Antibody variants against a Corynebacterium dUTPase

The target was dUTP diphosphatase from Corynebacterium, an enzyme that hydrolyses dUTP to dUMP. The binder was an antibody Fv directed at a surface made largely of loops.

Target sequence: MQANLPTNYAHARRQGDAGLDLRAAGDTPHHIPAGAIRIIPTEITGEMLNLDPQHVALVCPRSGLAARGITVANSPGIIDAGYTGIIQVIIKNQGYSSFRVTPGDRIAQLLIMPHLGAQYFGDGTGERGTQSLGSSGLE

Starting Fv: VH: EVKLQESGGGLVQPGGSLKLSCATSGFTFSNSYMYWVRQTPEKRLEWVAYIFFDGGIIYYPDTVKGRFTISRDNAKNTLYLQMSRLKSEDTAMYYCARKPPWSYFDYWGQGTTVTVSS VL: DIVLTQSPSSLSASLGDTITITCHASQNIDDYLSWYQQKPGNIPKLLIYKASNLQTGVPSRFSGSGSGTGFTLTISSLQPEDIATYYCQQTYTDPKTFGGGTKLEIK

Predicted starting complex, target first:
Amino acid sequence: MQANLPTNYAHARRQGDAGLDLRAAGDTPHHIPAGAIRIIPTEITGEMLNLDPQHVALVCPRSGLAARGITVANSPGIIDAGYTGIIQVIIKNQGYSSFRVTPGDRIAQLLIMPHLGAQYFGDGTGERGTQSLGSSGLE
Amino acid sequence: EVKLQESGGGLVQPGGSLKLSCATSGFTFSNSYMYWVRQTPEKRLEWVAYIFFDGGIIYYPDTVKGRFTISRDNAKNTLYLQMSRLKSEDTAMYYCARKPPWSYFDYWGQGTTVTVSS
Amino acid sequence: DIVLTQSPSSLSASLGDTITITCHASQNIDDYLSWYQQKPGNIPKLLIYKASNLQTGVPSRFSGSGSGTGFTLTISSLQPEDIATYYCQQTYTDPKTFGGGTKLEIK
Repeated sequence: MQANLPTNYAHARRQGDAGLDLRAAGDTPHHIPAGAIRIIPTEITGEMLNLDPQHVALVCPRSGLAARGITVANSPGIIDAGYTGIIQVIIKNQGYSSFRVTPGDRIAQLLIMPHLGAQYFGDGTGERGTQSLGSSGLE
Repeated sequence: EVKLQESGGGLVQPGGSLKLSCATSGFTFSNSYMYWVRQTPEKRLEWVAYIFFDGGIIYYPDTVKGRFTISRDNAKNTLYLQMSRLKSEDTAMYYCARKPPWSYFDYWGQGTTVTVSS
Repeated sequence: DIVLTQSPSSLSASLGDTITITCHASQNIDDYLSWYQQKPGNIPKLLIYKASNLQTGVPSRFSGSGSGTGFTLTISSLQPEDIATYYCQQTYTDPKTFGGGTKLEIK
């Protein structure tokens, strides 16, 4: 099983790397003031990942950005199999100055992991699709 | 070879509606950002609509917001622009345009003419 | 909205000349400025992105410079095929906007 990644994503990975760099999508910059949270779309979709039900994708910070106070607020972000929409990253600027995300910047990394959800909790019957970021609510 | 072919332009009266299509080939449509840009008779270029590769994120300028709807069908490699409540100032050549991910290169179609006059 | 003001609106020059076209932004846009060429009867074609980077296949006689609010397109050693209208575009913030164009003619 392999993801259907955009051109050059696989070529950009170094040998032995576990993660796939997620790059900021769009064509305009994102300006993130100190203390602010911004939701930044990436160039990777759940459809491109083509996850099978026994695997989950995790959205994790990059160490270089974390050292500058730039983190993924909900790390690790959970991307379930069946999610087909744009993967978005919730960036928190914990630093003391504003931070700019330029289109194409590597803002997070994606790890794929096996999971035991169905084995322990049973198979779910709900659908996911393109909903993201708070769609499950508190109900 | 990258190809973008607009269609659906024509003459329409003020207040009317028109649906433009842009058929594409020669690239992976489902991972490309798509735009509609128009060129007025005075040769001004104006951005009209922008849609992300999965259709999940869409932007319009205030001049068309509420009147125009961009959409895409990734299974058919086709971009659409539904135009409603057309005004004379909407008269223009309408181009579809593509920007690949992680790139600054634009591809433009040949355009389709929309004329709004009574 | 960010207004881009191009000067001059039209220009006549001789073959072999070096000419400059300017684009002024109504606010800071860092280097998020592109230059397009539209030859008569043709669609617009990207020349320069991020203020100064040549698009693939564009002759090196084209160059761009500037940041913030002031930007310049320079065309050296003018050729007959350079007859066109030139547009700047900003992508710093939505709505994305274009300059009014500069029509270049060769006398």

The site centred on the A25 to P29 loop, which carries the acidic D27. Around it lay a patch formed by P41, E43, M48 and I86, the N-terminal segment, and R100 and T102. Antibody residues are marked HC (heavy chain) or LC (light chain) and numbered sequentially along each chain, while unmarked residues belong to the target.

Nothing here was measured: the structures were computed, and each change in binding reflects a model's assessment of the predicted interface. Each mutant was made from the best design so far, called the parent, and compared with it.

1. LC K96->H gave a poorer predicted binder and was dropped. In the parent, this CDR-L3 lysine lay against D27 and formed a salt bridge with it. The mutant could not be placed confidently on the target. Histidine is shorter and mostly neutral, so it was probably a weak partner for the carboxylate.

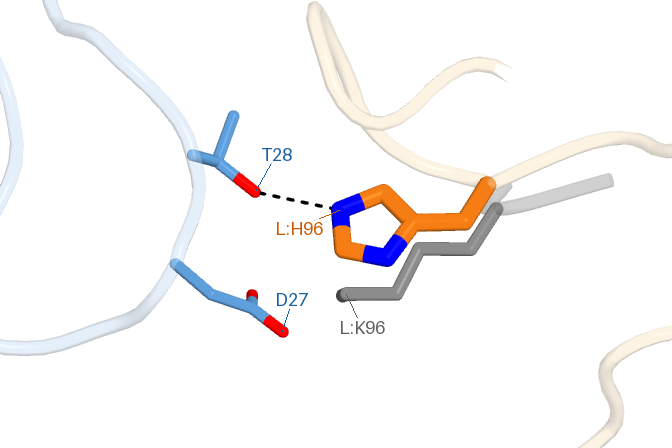
LC K96->H beside target D27 and T28, with the old side chain in gray, the new one in orange and target residues in blue. These views use one predicted model apiece and draw its polar contacts as dashes; the discussion ignores those that don't recur across predictions.

2. HC S30->N left predicted affinity about the same, and the parent was retained. Neither serine nor asparagine at this CDR-H1 position made a consistent contact with the target, which likely explains why the swap mattered so little.

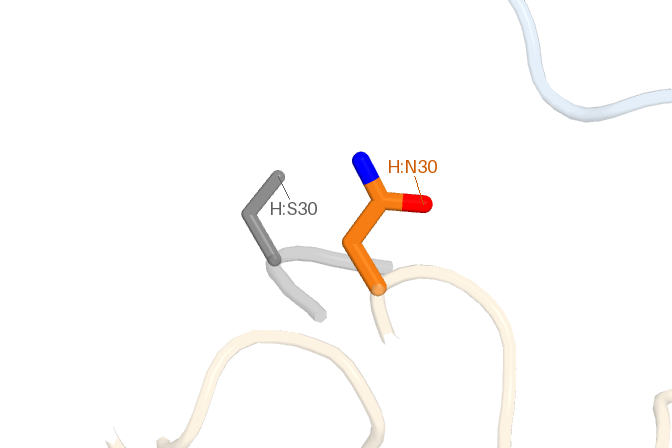
HC S30->N, with no target residue near enough to be drawn.

3. With HC F52->T, computed binding went down sharply, and the mutation was discarded. The CDR-H2 phenylalanine had rested on A25, G26, P41 and I86, bridging the central loop and the neighbouring nonpolar patch. The mutant had no reliable bound structure. A small, polar threonine presumably could not cover the surface that the ring had buried.

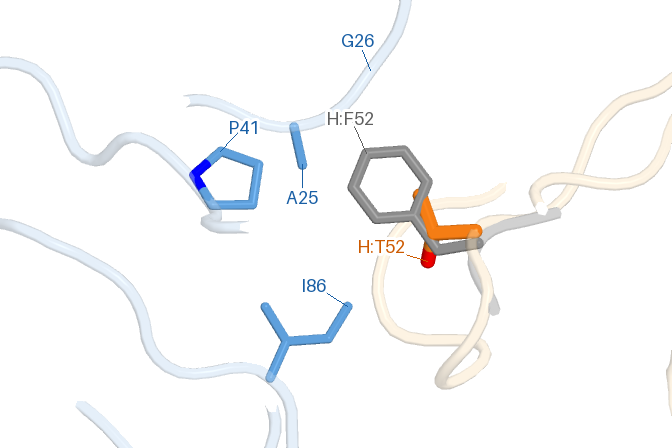
HC F52->T overlaid on the parent's pose, with target A25, G26, P41 and I86.

4. LC Y32->M made no appreciable difference to the modelled interaction and was not kept. The CDR-L1 tyrosine had packed against P29 and hydrogen-bonded to T102. Methionine preserved the P29 contact without that bond, suggesting that nonpolar contact with the proline mattered more than the hydroxyl.

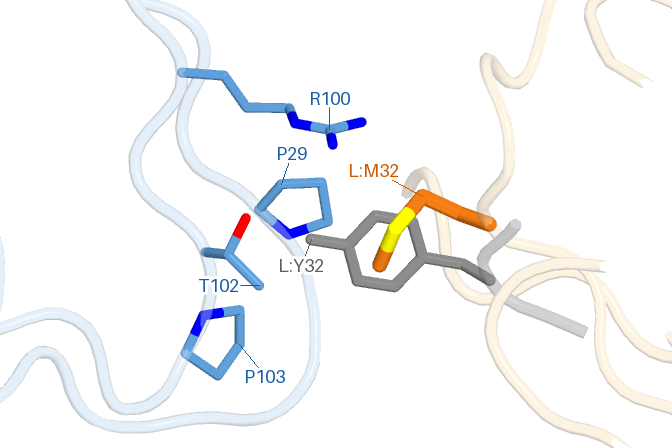
LC Y32->M among target P29, R100, T102 and P103.

5. Predicted affinity decreased with LC D30->S, so the parent stood. This CDR-L1 aspartate had formed a salt bridge with R100, on a strand of the target, and the mutant's placement was uncertain. Losing the charge may have contributed, but this substitution could not separate that loss from an effect of serine itself on the loop.

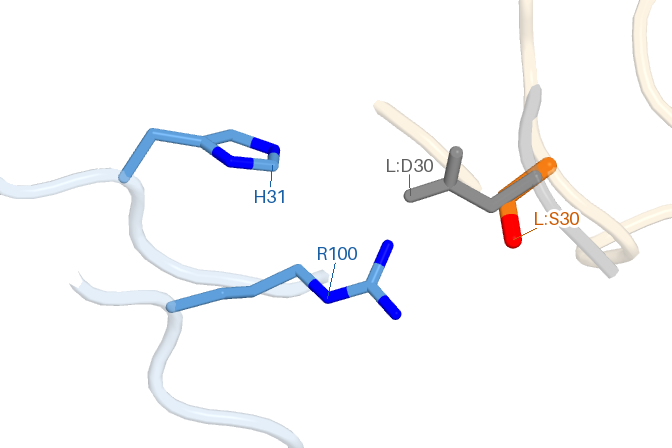
LC D30->S near target H31 and R100.

6. The mutation HC Y50->H weakened the modelled interaction and was set aside. The CDR-H2 tyrosine had lain against D27, whereas the histidine mutant gave no dependable pose. The smaller, more polar ring may have been unable to enclose the aspartate in the same way.

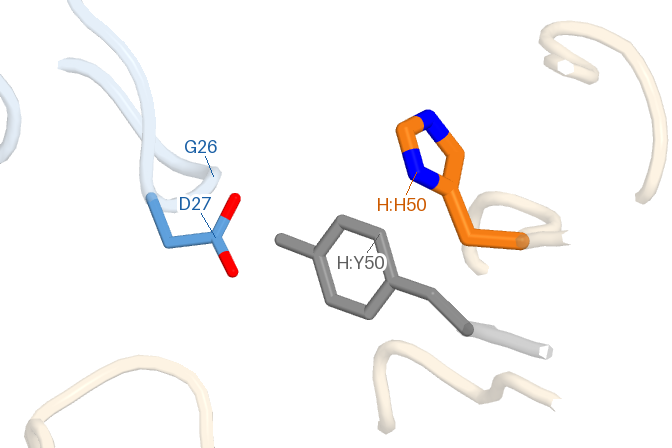
HC Y50->H next to target G26 and D27.

7. HC P101->Y produced no real change in computed binding, and proline stayed. In CDR-H3, the proline only grazed E43. Tyrosine packed against that residue, but the adjacent HC W102 lost its contact with R23, so the gain and loss may have cancelled.

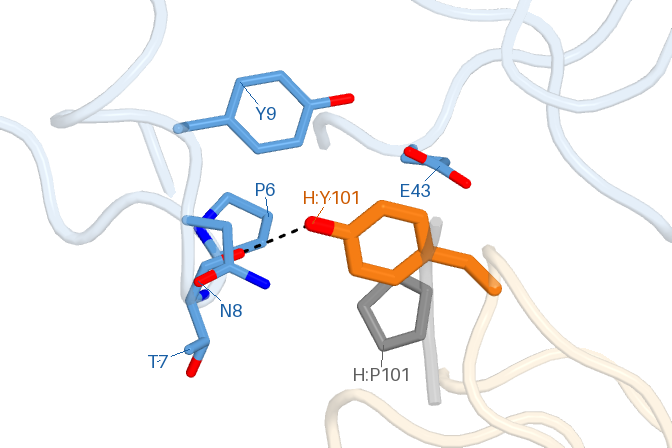
HC P101->Y with target P6, T7, N8, Y9 and E43.

8. HC Y50->S was expected to reduce affinity and was not carried forward. Serine removed the ring that had flanked D27, and the model could not settle on a complex. Together with the histidine result, this suggested that the position needed tyrosine's size and reach, which a small polar side chain could not supply.

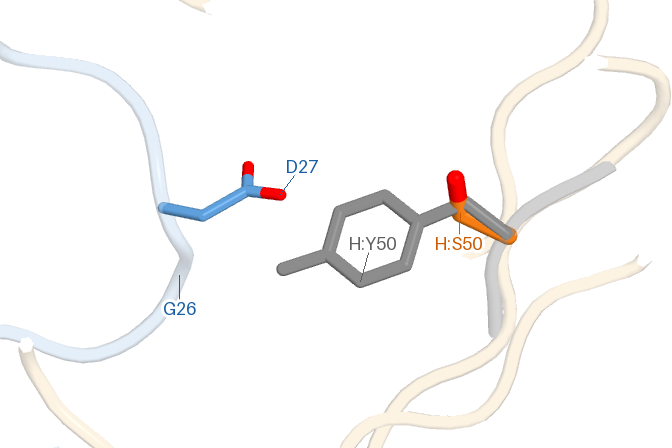
HC Y50->S superimposed on the parent's pose, beside target G26 and D27.

9. For HC Y35->F, computed binding went down, and the tyrosine was kept. Its hydroxyl, on CDR-H1, had hydrogen-bonded to D27. The mutant's bound structure was uncertain, but phenylalanine differs only in lacking that hydroxyl, which pointed to the hydrogen bond as the likely loss.

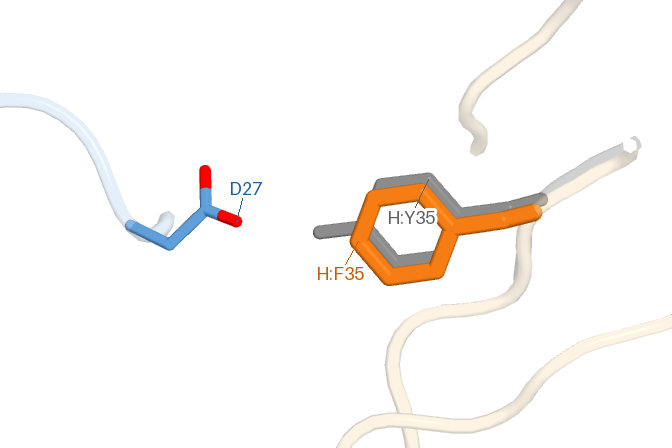
HC Y35->F and target D27.

10. LC Y32->F gave a better predicted binder, which became the new parent. The hydrogen bond to T102 disappeared, while the ring stayed on P29 and now also packed against R100 and T102. Without a hydroxyl to accommodate, it may have seated more closely. Methionine had also shed the bond but gained no such contacts, so the flat ring seemed to matter.

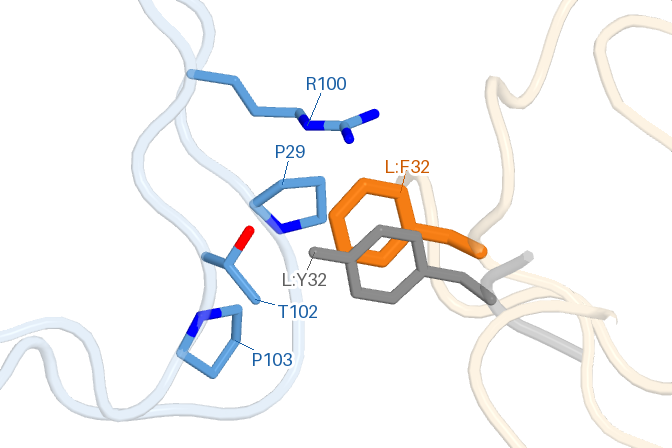
LC Y32->F surrounded by target P29, R100, T102 and P103.

11. LC D94->V caused a large decrease in predicted affinity and was rejected. This CDR-L3 aspartate sat close to D27, so removing it might have relieved repulsion between like charges, yet the mutant could not be docked with confidence. The contacts did not explain the result. The aspartate may have helped shape its own loop or position the nearby LC K96.

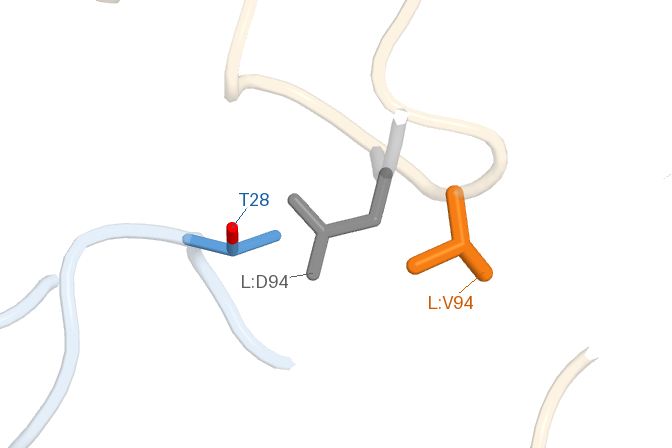
LC D94->V near target T28.

12. The modelled interaction got weaker with LC D31->K, leaving the parent unchanged. The CDR-L1 aspartate had made only marginal contact with R100, and no trustworthy pose emerged for the lysine. Charges act beyond direct contact, so placing a positive group near the arginine was plausibly unfavorable.

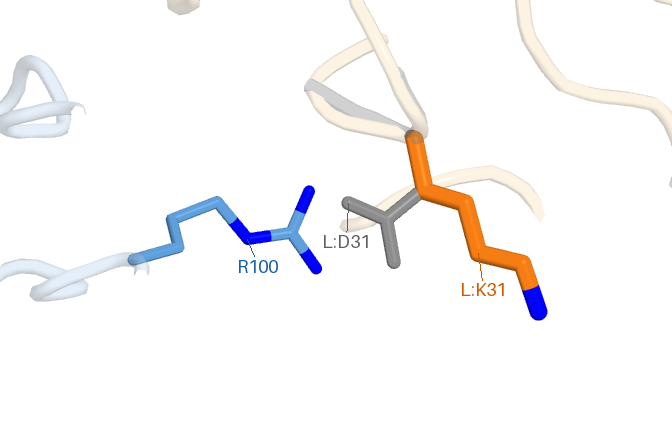
LC D31->K laid over the parent's pose, with target R100.

13. HC N31->E was expected to enhance affinity and was carried forward alongside LC F32. The CDR-H1 asparagine had touched P6. Glutamate kept that contact and extended to T7, at the start of a helix, packing against it and hydrogen-bonding to both its backbone and side chain. Extra reach probably helped, and a carboxylate suits the exposed backbone NH groups typical of a helix's first turn.

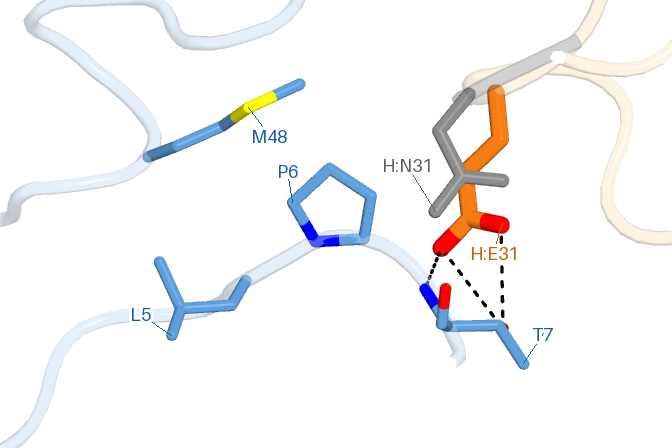
HC N31->E with target L5, P6, T7 and M48.

14. Computed binding held roughly steady with HC P101->A, which was not adopted. Like proline, alanine scarcely reached E43. Elsewhere, LC D30 stopped packing against R100, at no evident cost. Proline's rigid ring thus appeared dispensable, but a smaller side chain offered nothing new.

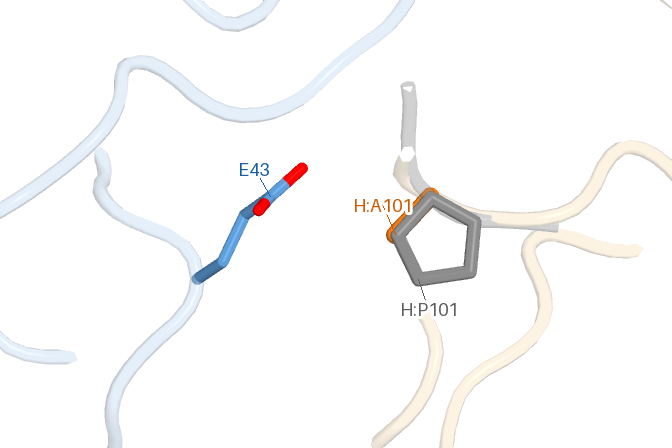
HC P101->A beside target E43.

15. LC D30->G was about as good a predicted binder as the parent, which remained in place. Glycine gave up both the packing and the salt bridge with R100, and HC D54 lost contact with T45. The salt bridge was therefore not essential in this parent, although serine had fared worse in the starting design. The contacts did not resolve the difference; glycine's flexibility or the intervening mutations, including the nearby LC F32, may have compensated.

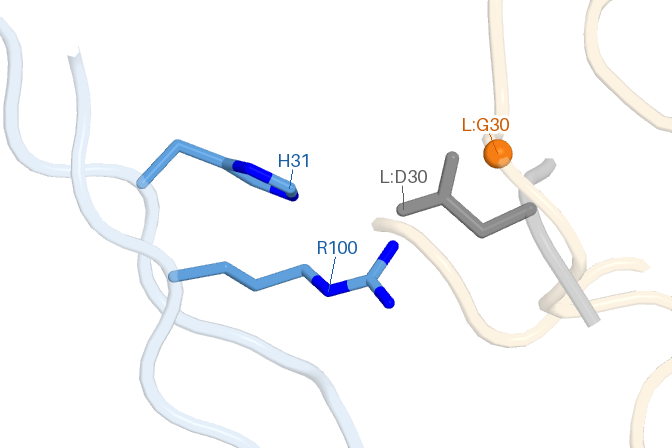
LC D30->G near target H31 and R100.

16. After HC Y33->D, the modelled interaction became much weaker, and the mutant was abandoned. The CDR-H1 tyrosine had covered A25 and G26 and hydrogen-bonded to the G26 backbone and to E43. The mutant's binding geometry could not be established. Aspartate likely did double harm, removing the ring and bringing negative charge close to E43 and D27.

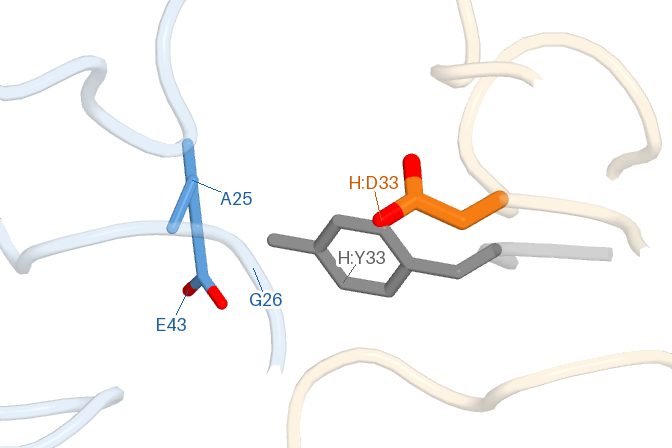
HC Y33->D mapped onto the parent's pose, with target A25, G26 and E43.

17. HC P101->L increased predicted affinity greatly and was kept. Where proline had just brushed E43, leucine packed against both P6 and E43 and made a backbone hydrogen bond to N8. HC Y33 gained packing on E43 and HC W102 on A12, while HC E31 lost hydrogen bonding to T7. Since neither alanine nor tyrosine had helped, leucine's intermediate size and branched shape probably fitted this space, although tyrosine had been tested in an earlier parent.

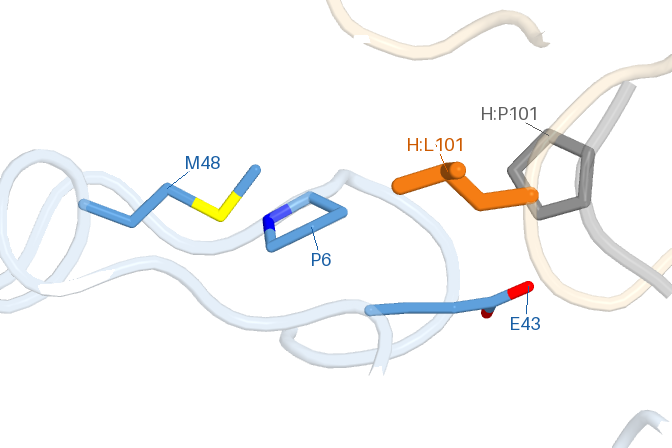
HC P101->L among target P6, E43 and M48.

The best design overall was this last mutant, HC N31->E + HC P101->L + LC Y32->F. It was a far better predicted binder than the starting Fv, with a confidently modelled interface.

Final Fv: VH: EVKLQESGGGLVQPGGSLKLSCATSGFTFSESYMYWVRQTPEKRLEWVAYIFFDGGIIYYPDTVKGRFTISRDNAKNTLYLQMSRLKSEDTAMYYCARKPLWSYFDYWGQGTTVTVSS VL: DIVLTQSPSSLSASLGDTITITCHASQNIDDFLSWYQQKPGNIPKLLIYKASNLQTGVPSRFSGSGSGTGFTLTISSLQPEDIATYYCQQTYTDPKTFGGGTKLEIK

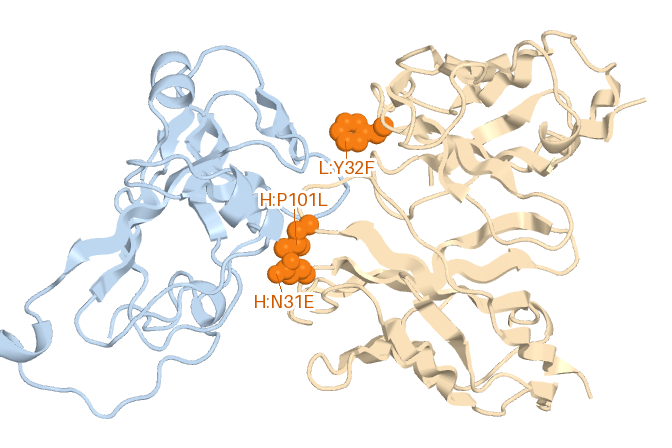
The whole final complex, with the target in pale blue, the binder in pale orange and side chains that differ from the start as orange spheres.

Overall, the predictions favored a binder that surrounded D27 with a positive charge at LC K96, a hydroxyl at HC Y35 and a large ring at HC Y50. They also favored aromatic cover of the adjoining surface, with HC F52 spanning A25, G26, P41 and I86, and HC Y33 bonding to G26 and E43. At the edges, the preferred residues were a branched aliphatic HC L101 against P6 and E43, a nonpolar aromatic LC F32 on P29 and T102, and HC E31 by P6, though its bonding to T7 did not persist.

The changes to avoid, on these predictions, were shrinking the central aromatics, stripping D27 of its partners, putting an acid at HC 33 or a lysine at LC 31, and replacing LC D94 with valine despite its apparent charge conflict. HC 30 tolerated a polar swap, while LC 30 gave mixed results and was safest left as aspartate.